Reshaping a minibinder against a DUF4468 protein

The target is a DUF4468 domain-containing protein from Candidatus Parvarchaeota, and the sequence used here may be one domain of it.

Target sequence: MEIIPMGNTTVQYEGVIDDQKFYNFLRNLFISAGYSVKETNYIQFSGANYVIKWLAMKVIDDYMAYRITVNLDYRHLEEVMAVKEGKQVKTKKGTVQVQLVSDIMVDYLNKWTKGVSKLVRPIYDKMNEEVLSQRKTAFESDVESIKNSIQANFNQ

Starting binder, 67 residues: DDDDEERRRRRLLRLQDRVLEENGLELDERTSVRIEEKDDGSVVLTRTYFDDDDREVRGVDEFPPPD

Predicted starting complex, target first:
């Protein structure tokens, strides 16, 4: 299995945050984009600070997949009262940072690392350079769309 | 206390790294870790992974507050 690094981008927001609602929004955003999402890490630092890490995967074929590692970092969350539609509601205020690390996974099933398959793999990769270029462009578009949707959500 | 916050983060990350190493685990599609520092400074770590028979296993490690 090999990894082609594609990018590392960050979106940050400070203000009123419904952290559970944002978590659900973000998860649904990845699912609607065709990614399976696995939470691999949750770290709670004494109350107001916590980090969540996801692996988001989109299988392209038996050889390639897109992977986005998502780091969701909440800092200095505190409860506040806000007015929505003339009513006071309990919400939170603080900082959230979303880091998206994008990678193309090559031979993610480890089928091409042994025997004759290992010898054929460099030839296969060379013959498919245009397909790889198209897949890189498609993945960059996925990440950009996801990033823009996150920013739009923060602007609401 | 920005220094204190950073110290707490490093402590939790080191505890996580130690438990992962001791169990021969890495964070991936089949392995997850949840870690929480309680108000008294104690730490609870829950690891979820699959054994050699592909059965899901959950382990809990507890650590006392630092001296």
């Amino acid at each position: 299995m090999e990894i082609i690094p594609m990018g590392n981008t960050t979106v940050q927001y400070e203000g009123v945050i419904d952290d559970q609602k944002f978590y659900n929004f973000l998860r649904n955003l990845f699912i609607s984009a065709g990614y399976s999402v696995k939470e691999t890490n949750y770290i709670q630092f004494s109350g107001a600070n916590y980090v969540i890490k996801w692996l988001a995967m989109k299988v392209i074929d038996d050889y390639m997949a897109y992977r986005i590692t998502v780091n969701l970092d909440y800092r200095h969350l505190e409860e506040v009262m806000a007015v929505k539609e003339g009513k006071q509601v309990k919400t939170k205020k603080g900082t959230v940072q979303v880091q998206l690390v994008s990678d193309i996974m090559v031979d993610y099933l480890n089928k091409w690392t042994k025997g004759v398959s290992k010898l054929v793999r460099p030839i296969y990769d060379k013959m498919n350079e245009e397909v790889l270029s198209q897949r890189k462009t498609a993945f960059e578009s996925d990440v950009e769309s996801i990033k823009n949707s996150i920013q739009a959500n923060f602007n609401q | 206390d920005d220094d204190d916050e950073e110290r707490r983060r490093r402590r939790l990350l080191r505890l996580q790294d130690r438990v992962l190493e001791e169990n021969g685990l890495e964070l991936d599609e089949r392995t997850s870790v949840r870690i929480e520092e309680k108000d008294d400074g104690s730490v609870v770590l829950t690891r979820t992974y699959f054994d050699d028979d592909d059965r899901e296993v959950r382990g809990v490690d507890e650590f006392p507050p630092p001296d």

The site centers on a target strand running from K38 to S46, with N49, L55, R75 and H76 nearby. The binder's first strand pairs with it through backbone hydrogen bonds, while its first helix and a loop add side-chain contacts. All structures and binding effects here come from computation, not from experiment. Each variant carries one or more swaps and is compared with the template, the best design so far.

The first variant is V33P. Binder V33 lies in the pairing strand, where its backbone hydrogen-bonds to target T40, N41 and Y42. The variant ranks far worse, with no reliable bound structure. Proline has no amide hydrogen to donate and restricts the backbone, so it probably disrupts the pairing.

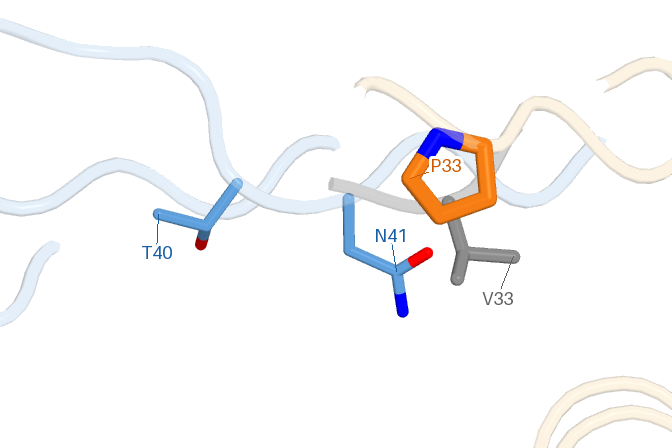
V33P near target T40 and N41, with the old side chain gray, the new one orange and target residues blue. Each close-up shows one of several predicted models, with close polar atoms joined by dashes; the discussion ignores those that don't recur across predictions.

E36R changes a binder strand residue that rests against target Q44. Predicted affinity rises. Arginine keeps that contact, and neighboring binder E37 gains a hydrogen bond to the backbone of target S46. The benefit may come from shedding a negative charge or from subtly repositioning the strand. This variant becomes the template.

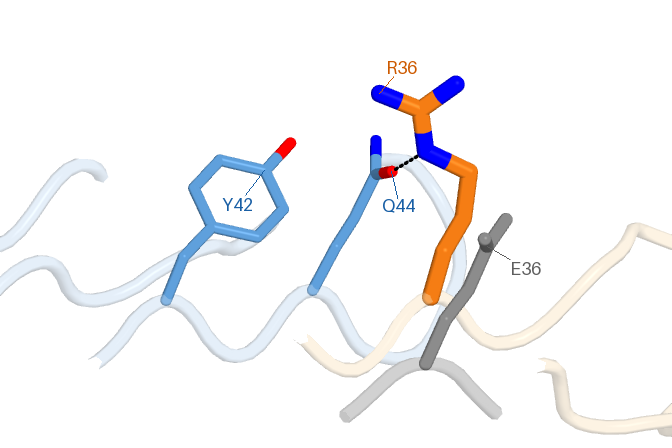
E36R beside target Y42 and Q44.

The next variant combines E29I and R36F. Binder E29, in the loop, only grazes target K38 and L55, while R36 lies against target Q44. The ranking is about the same, and neither swap is kept. Both new residues make the same contacts as the old ones, suggesting that position 36 does not need a positive charge.

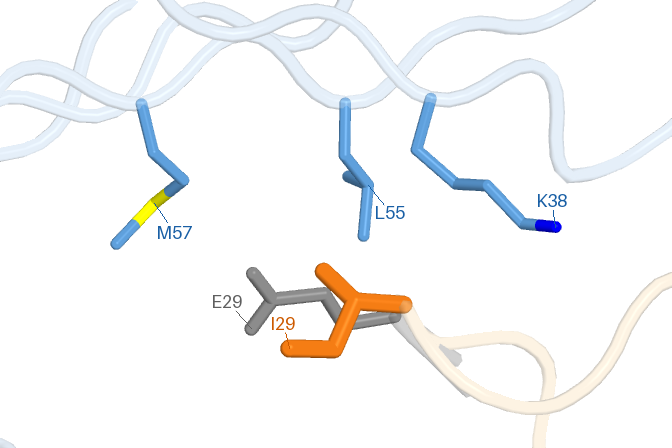
E29I near target K38, L55 and M57.

L13M and V33M come together. Binder L13, in the helix, touches target I43, and V33 makes the backbone bonds to target T40, N41 and Y42. This pair is expected to reduce affinity. The methionines preserve those contacts, which leaves the decline unexplained, and either swap could be responsible.

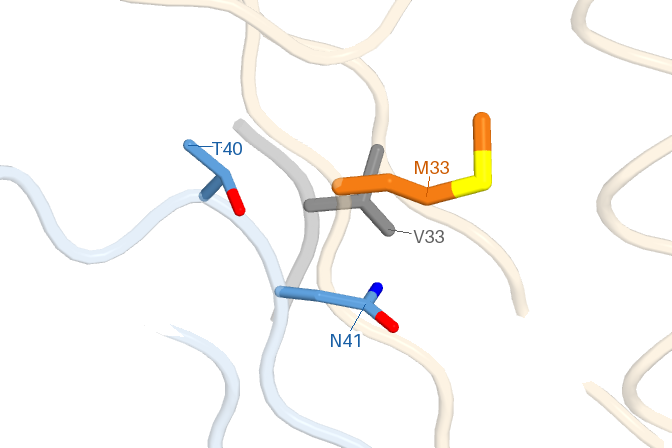
V33M beside target T40 and N41.

L27V is paired with E37Q. Binder loop residue L27 leans on target N41, while strand residue E37 pairs with target Q44 and bonds to the backbone of S46. Predicted affinity holds roughly level, so the template stays. Valine touches target T40 instead, and glutamine hydrogen-bonds to the backbone of target Q44 and F45, apparently an even exchange.

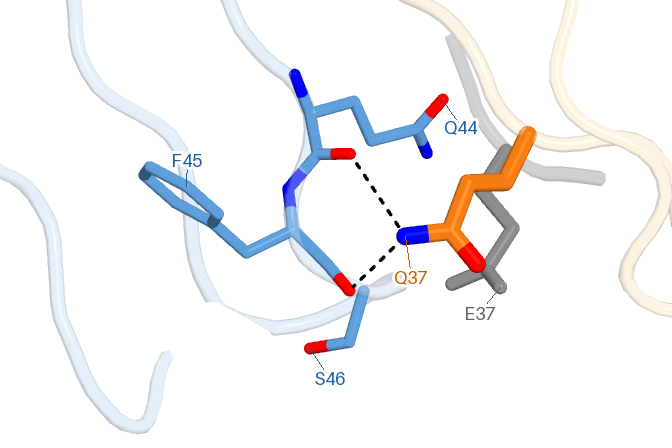
E37Q with target Q44, F45 and S46.

I35V shortens a binder strand residue that pairs with target Y42 and Q44 and nestles against I43. The variant ranks about level with the template and is not adopted. Valine retains these contacts and, like isoleucine, is beta-branched and suits a strand, so the missing carbon seems to matter little.

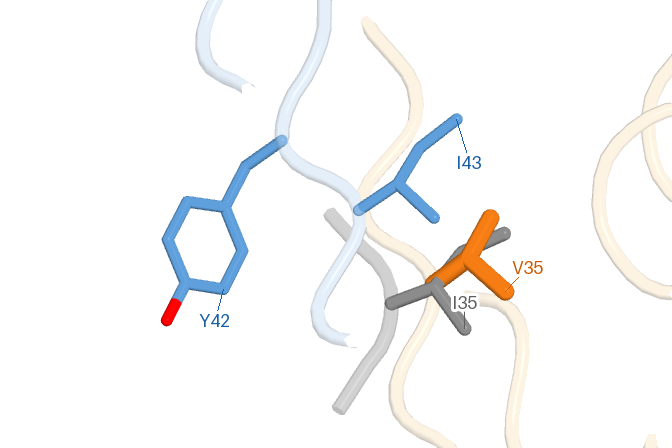
I35V next to target Y42 and I43.

I35V now appears with E37A. In the template, binder I35 contacts target Y42, I43 and Q44, and E37 bonds to the backbones of Q44 and S46. The combination ranks better. Alanine keeps the pairing with target Q44 and settles against F45, while binder E5 gains contact with target N49. Since I35V alone was neutral, E37A is the likely source of the gain, perhaps because a small nonpolar group fits well beside the aromatic ring. Both swaps enter the template.

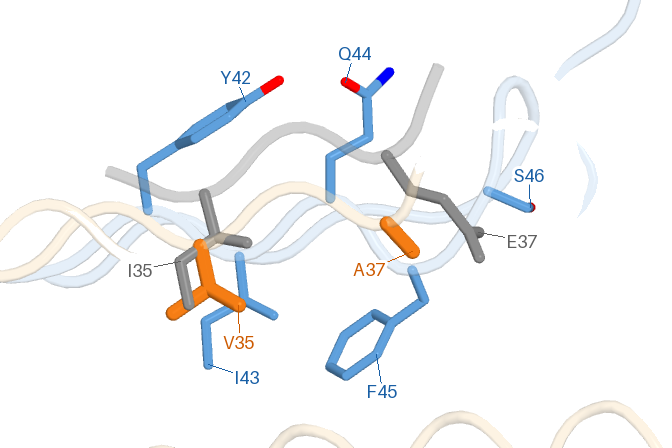
I35V and E37A along target Y42, I43, Q44, F45 and S46.

L27A and S32R alter the other end of the pairing. Binder L27 covers target T40 and N41, and S32, in the strand, sits against T40. Predicted affinity falls sharply. Alanine hardly reaches its partners, and arginine bonds to the backbone of target E39 instead of resting on T40. Binder V33 also loses its bond to target N41, and E5 its packing against N49. Looser packing around target T40 is a plausible cause, though the swaps cannot be separated.

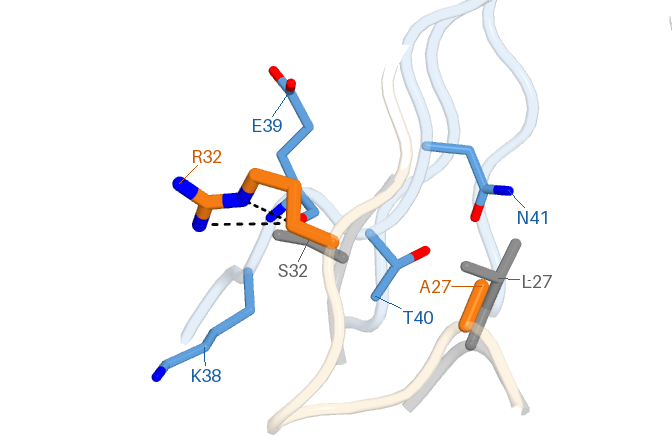
S32R and L27A near target K38, E39, T40 and N41.

A37Y replaces the binder alanine that pairs with target Q44 and touches F45. It ranks far worse. Tyrosine still meets target F45, but the backbone pairing with Q44 is gone, suggesting that the bulky ring pushes the strands apart.

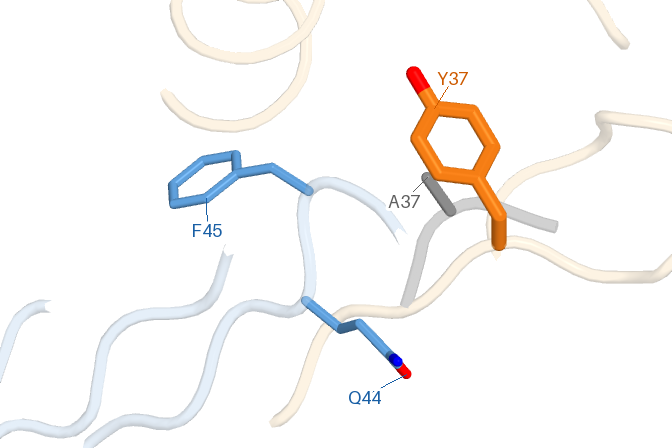
A37Y beside target Q44 and F45.

R34H and A37L both lie in the binder strand. R34 forms a salt bridge with target E39 and lies along Y42, while A37 meets target Q44 and F45. Predicted affinity falls. Histidine keeps the Y42 contact without the salt bridge, leucine keeps the F45 contact without the Q44 pairing, and binder R9 loses its packing against target R75. Either swap may contribute, although leucine echoes the pairing loss seen with tyrosine.

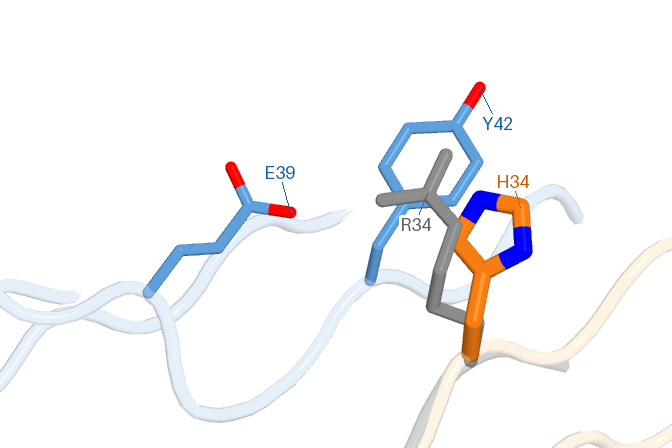
R34H with target E39 and Y42.

D28E and E29V change adjacent residues in the binder loop. D28 brushes target T40 and L55, and E29 now rests against L55. The variant ranks much worse, and no dependable binding arrangement emerges. Such modest contacts do not explain so large a drop, though the loop's shape may be disturbed.

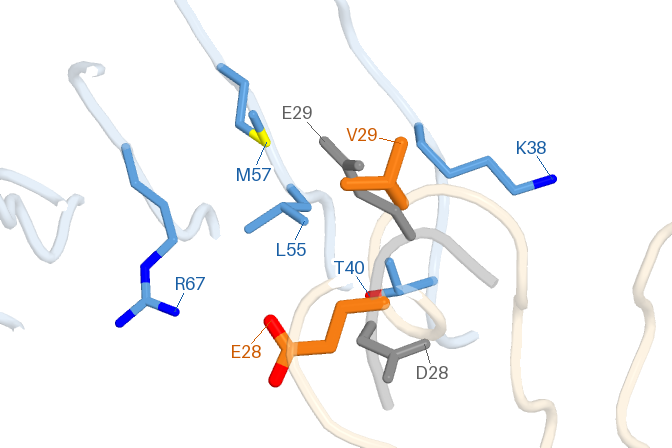
D28E and E29V near target K38, T40, L55, M57 and R67.

Another variant joins E5K with D28Y. Binder E5, in the helix, hydrogen-bonds to and rests against target N49, while D28 lightly touches target T40 and L55. The pair is expected to reduce affinity greatly, and the model cannot place the binder with confidence. Lysine could be repelled by target R75, but this is also another large drop involving the loss of D28.

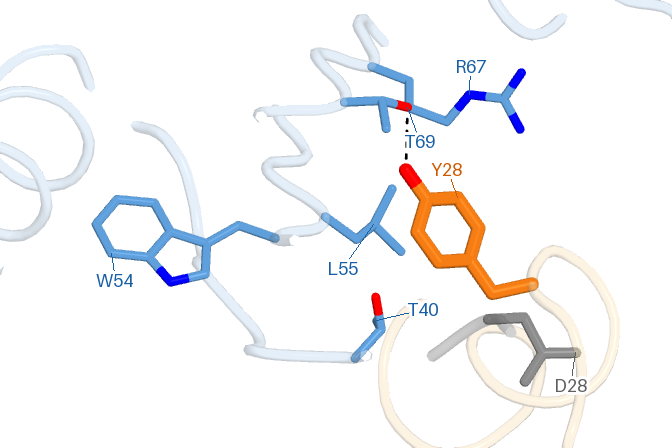
D28Y near target T40, W54, L55, R67 and T69.

R9K is tested with R36E. Binder helix residue R9 touches target F45 and forms a salt bridge with D73, but also presses against the like-charged R75. Binder R36 contacts and hydrogen-bonds to target Q44. The variant ranks worse. Lysine loses the salt bridge yet stays near target R75, glutamate scarcely reaches Q44, and binder E5 loses its packing against target N49. Both swaps could hurt, and the result fits the earlier gain from replacing E36.

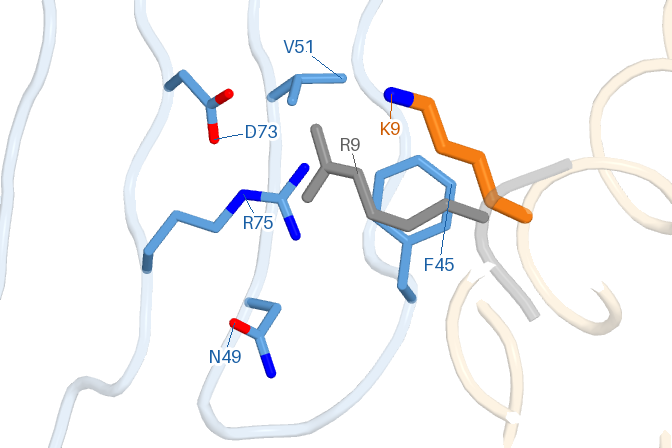
R9K among target F45, N49, V51, D73 and R75.

E5A trims the binder glutamate that bonds to target N49. Predicted affinity drops. Alanine makes no lasting target contact, and binder R9 no longer packs against target R75, so the longer side chain probably helps anchor this end of the helix.

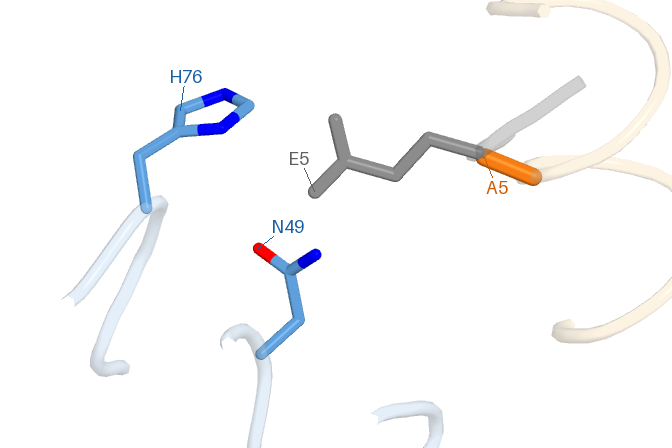
E5A near target N49 and H76.

E5Q changes the same N49-contacting glutamate to a neutral residue of similar size. It too ranks worse. Glutamine hydrogen-bonds to target H76 instead. Length and polarity seem insufficient here, which points to a role for negative charge near target R75.

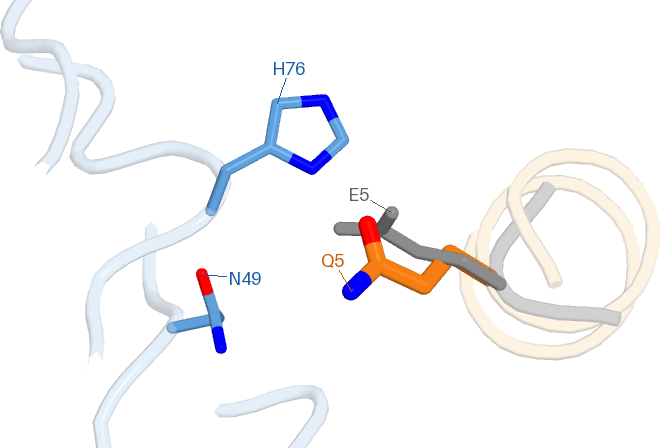
E5Q near target N49 and H76.

R9L replaces the binder arginine that touches target F45, bridges to D73 and crowds R75. This swap is expected to enhance affinity. Leucine lies against target I43 and F45, and binder R8 also gains contact with F45. Binder E5 gives up packing against target N49, but now touches H76 and forms a salt bridge with R75. Better hydrophobic packing and relief of charge repulsion probably outweigh the lost bridge to target D73. R9L joins the template.

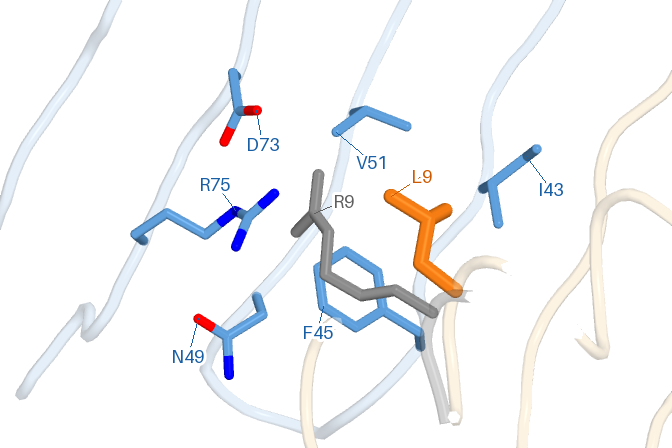
R9L among target I43, F45, N49, V51, D73 and R75.

R36Y swaps the binder arginine resting on target Q44. Predicted affinity is essentially unchanged, and arginine stays. Tyrosine leans on target Y42 instead, apparently trading one contact for a comparable one.

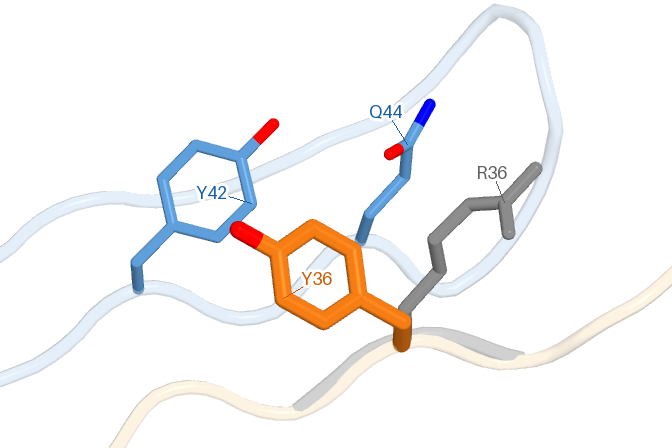
R36Y beside target Y42 and Q44.

The best design overall carries R9L, I35V, E36R and E37A. It ranks far better than the start, and its interface is predicted with confidence.

Final binder: DDDDEERRLRRLLRLQDRVLEENGLELDERTSVRVRAKDDGSVVLTRTYFDDDDREVRGVDEFPPPD

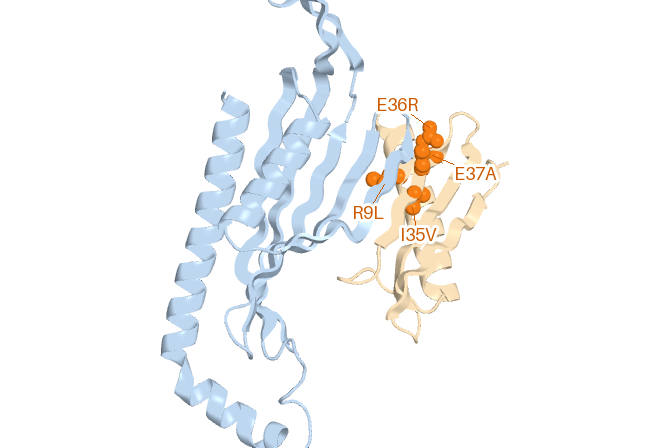
The final complex, with the target pale blue, the binder pale orange and side chains that differ from the start shown as orange spheres.

For this target, the predictions favor unbroken backbone pairing of binder positions 33, 35 and 37 with target T40, Y42 and Q44. Valine suits 33, valine or isoleucine suits 35, and alanine suits 37. Proline at 33 and bulky hydrophobic residues at 37 are best avoided. Position 36 accepts arginine or an aromatic residue, and designs with glutamate there rank lower.

On the binder helix, the predictions favor leucine over a positive charge at 9, where it joins L12 and L13 on the hydrophobic patch formed by target I43 and F45. They also favor glutamate at 5, which, like binder E6, forms a salt bridge with target R75. Binder Q16 bonds to target N41 but was never varied. Binder L27 and S32 against target T40, R34 opposite target E39, and D28 in the loop all look worth keeping, although the evidence for them comes only from paired swaps.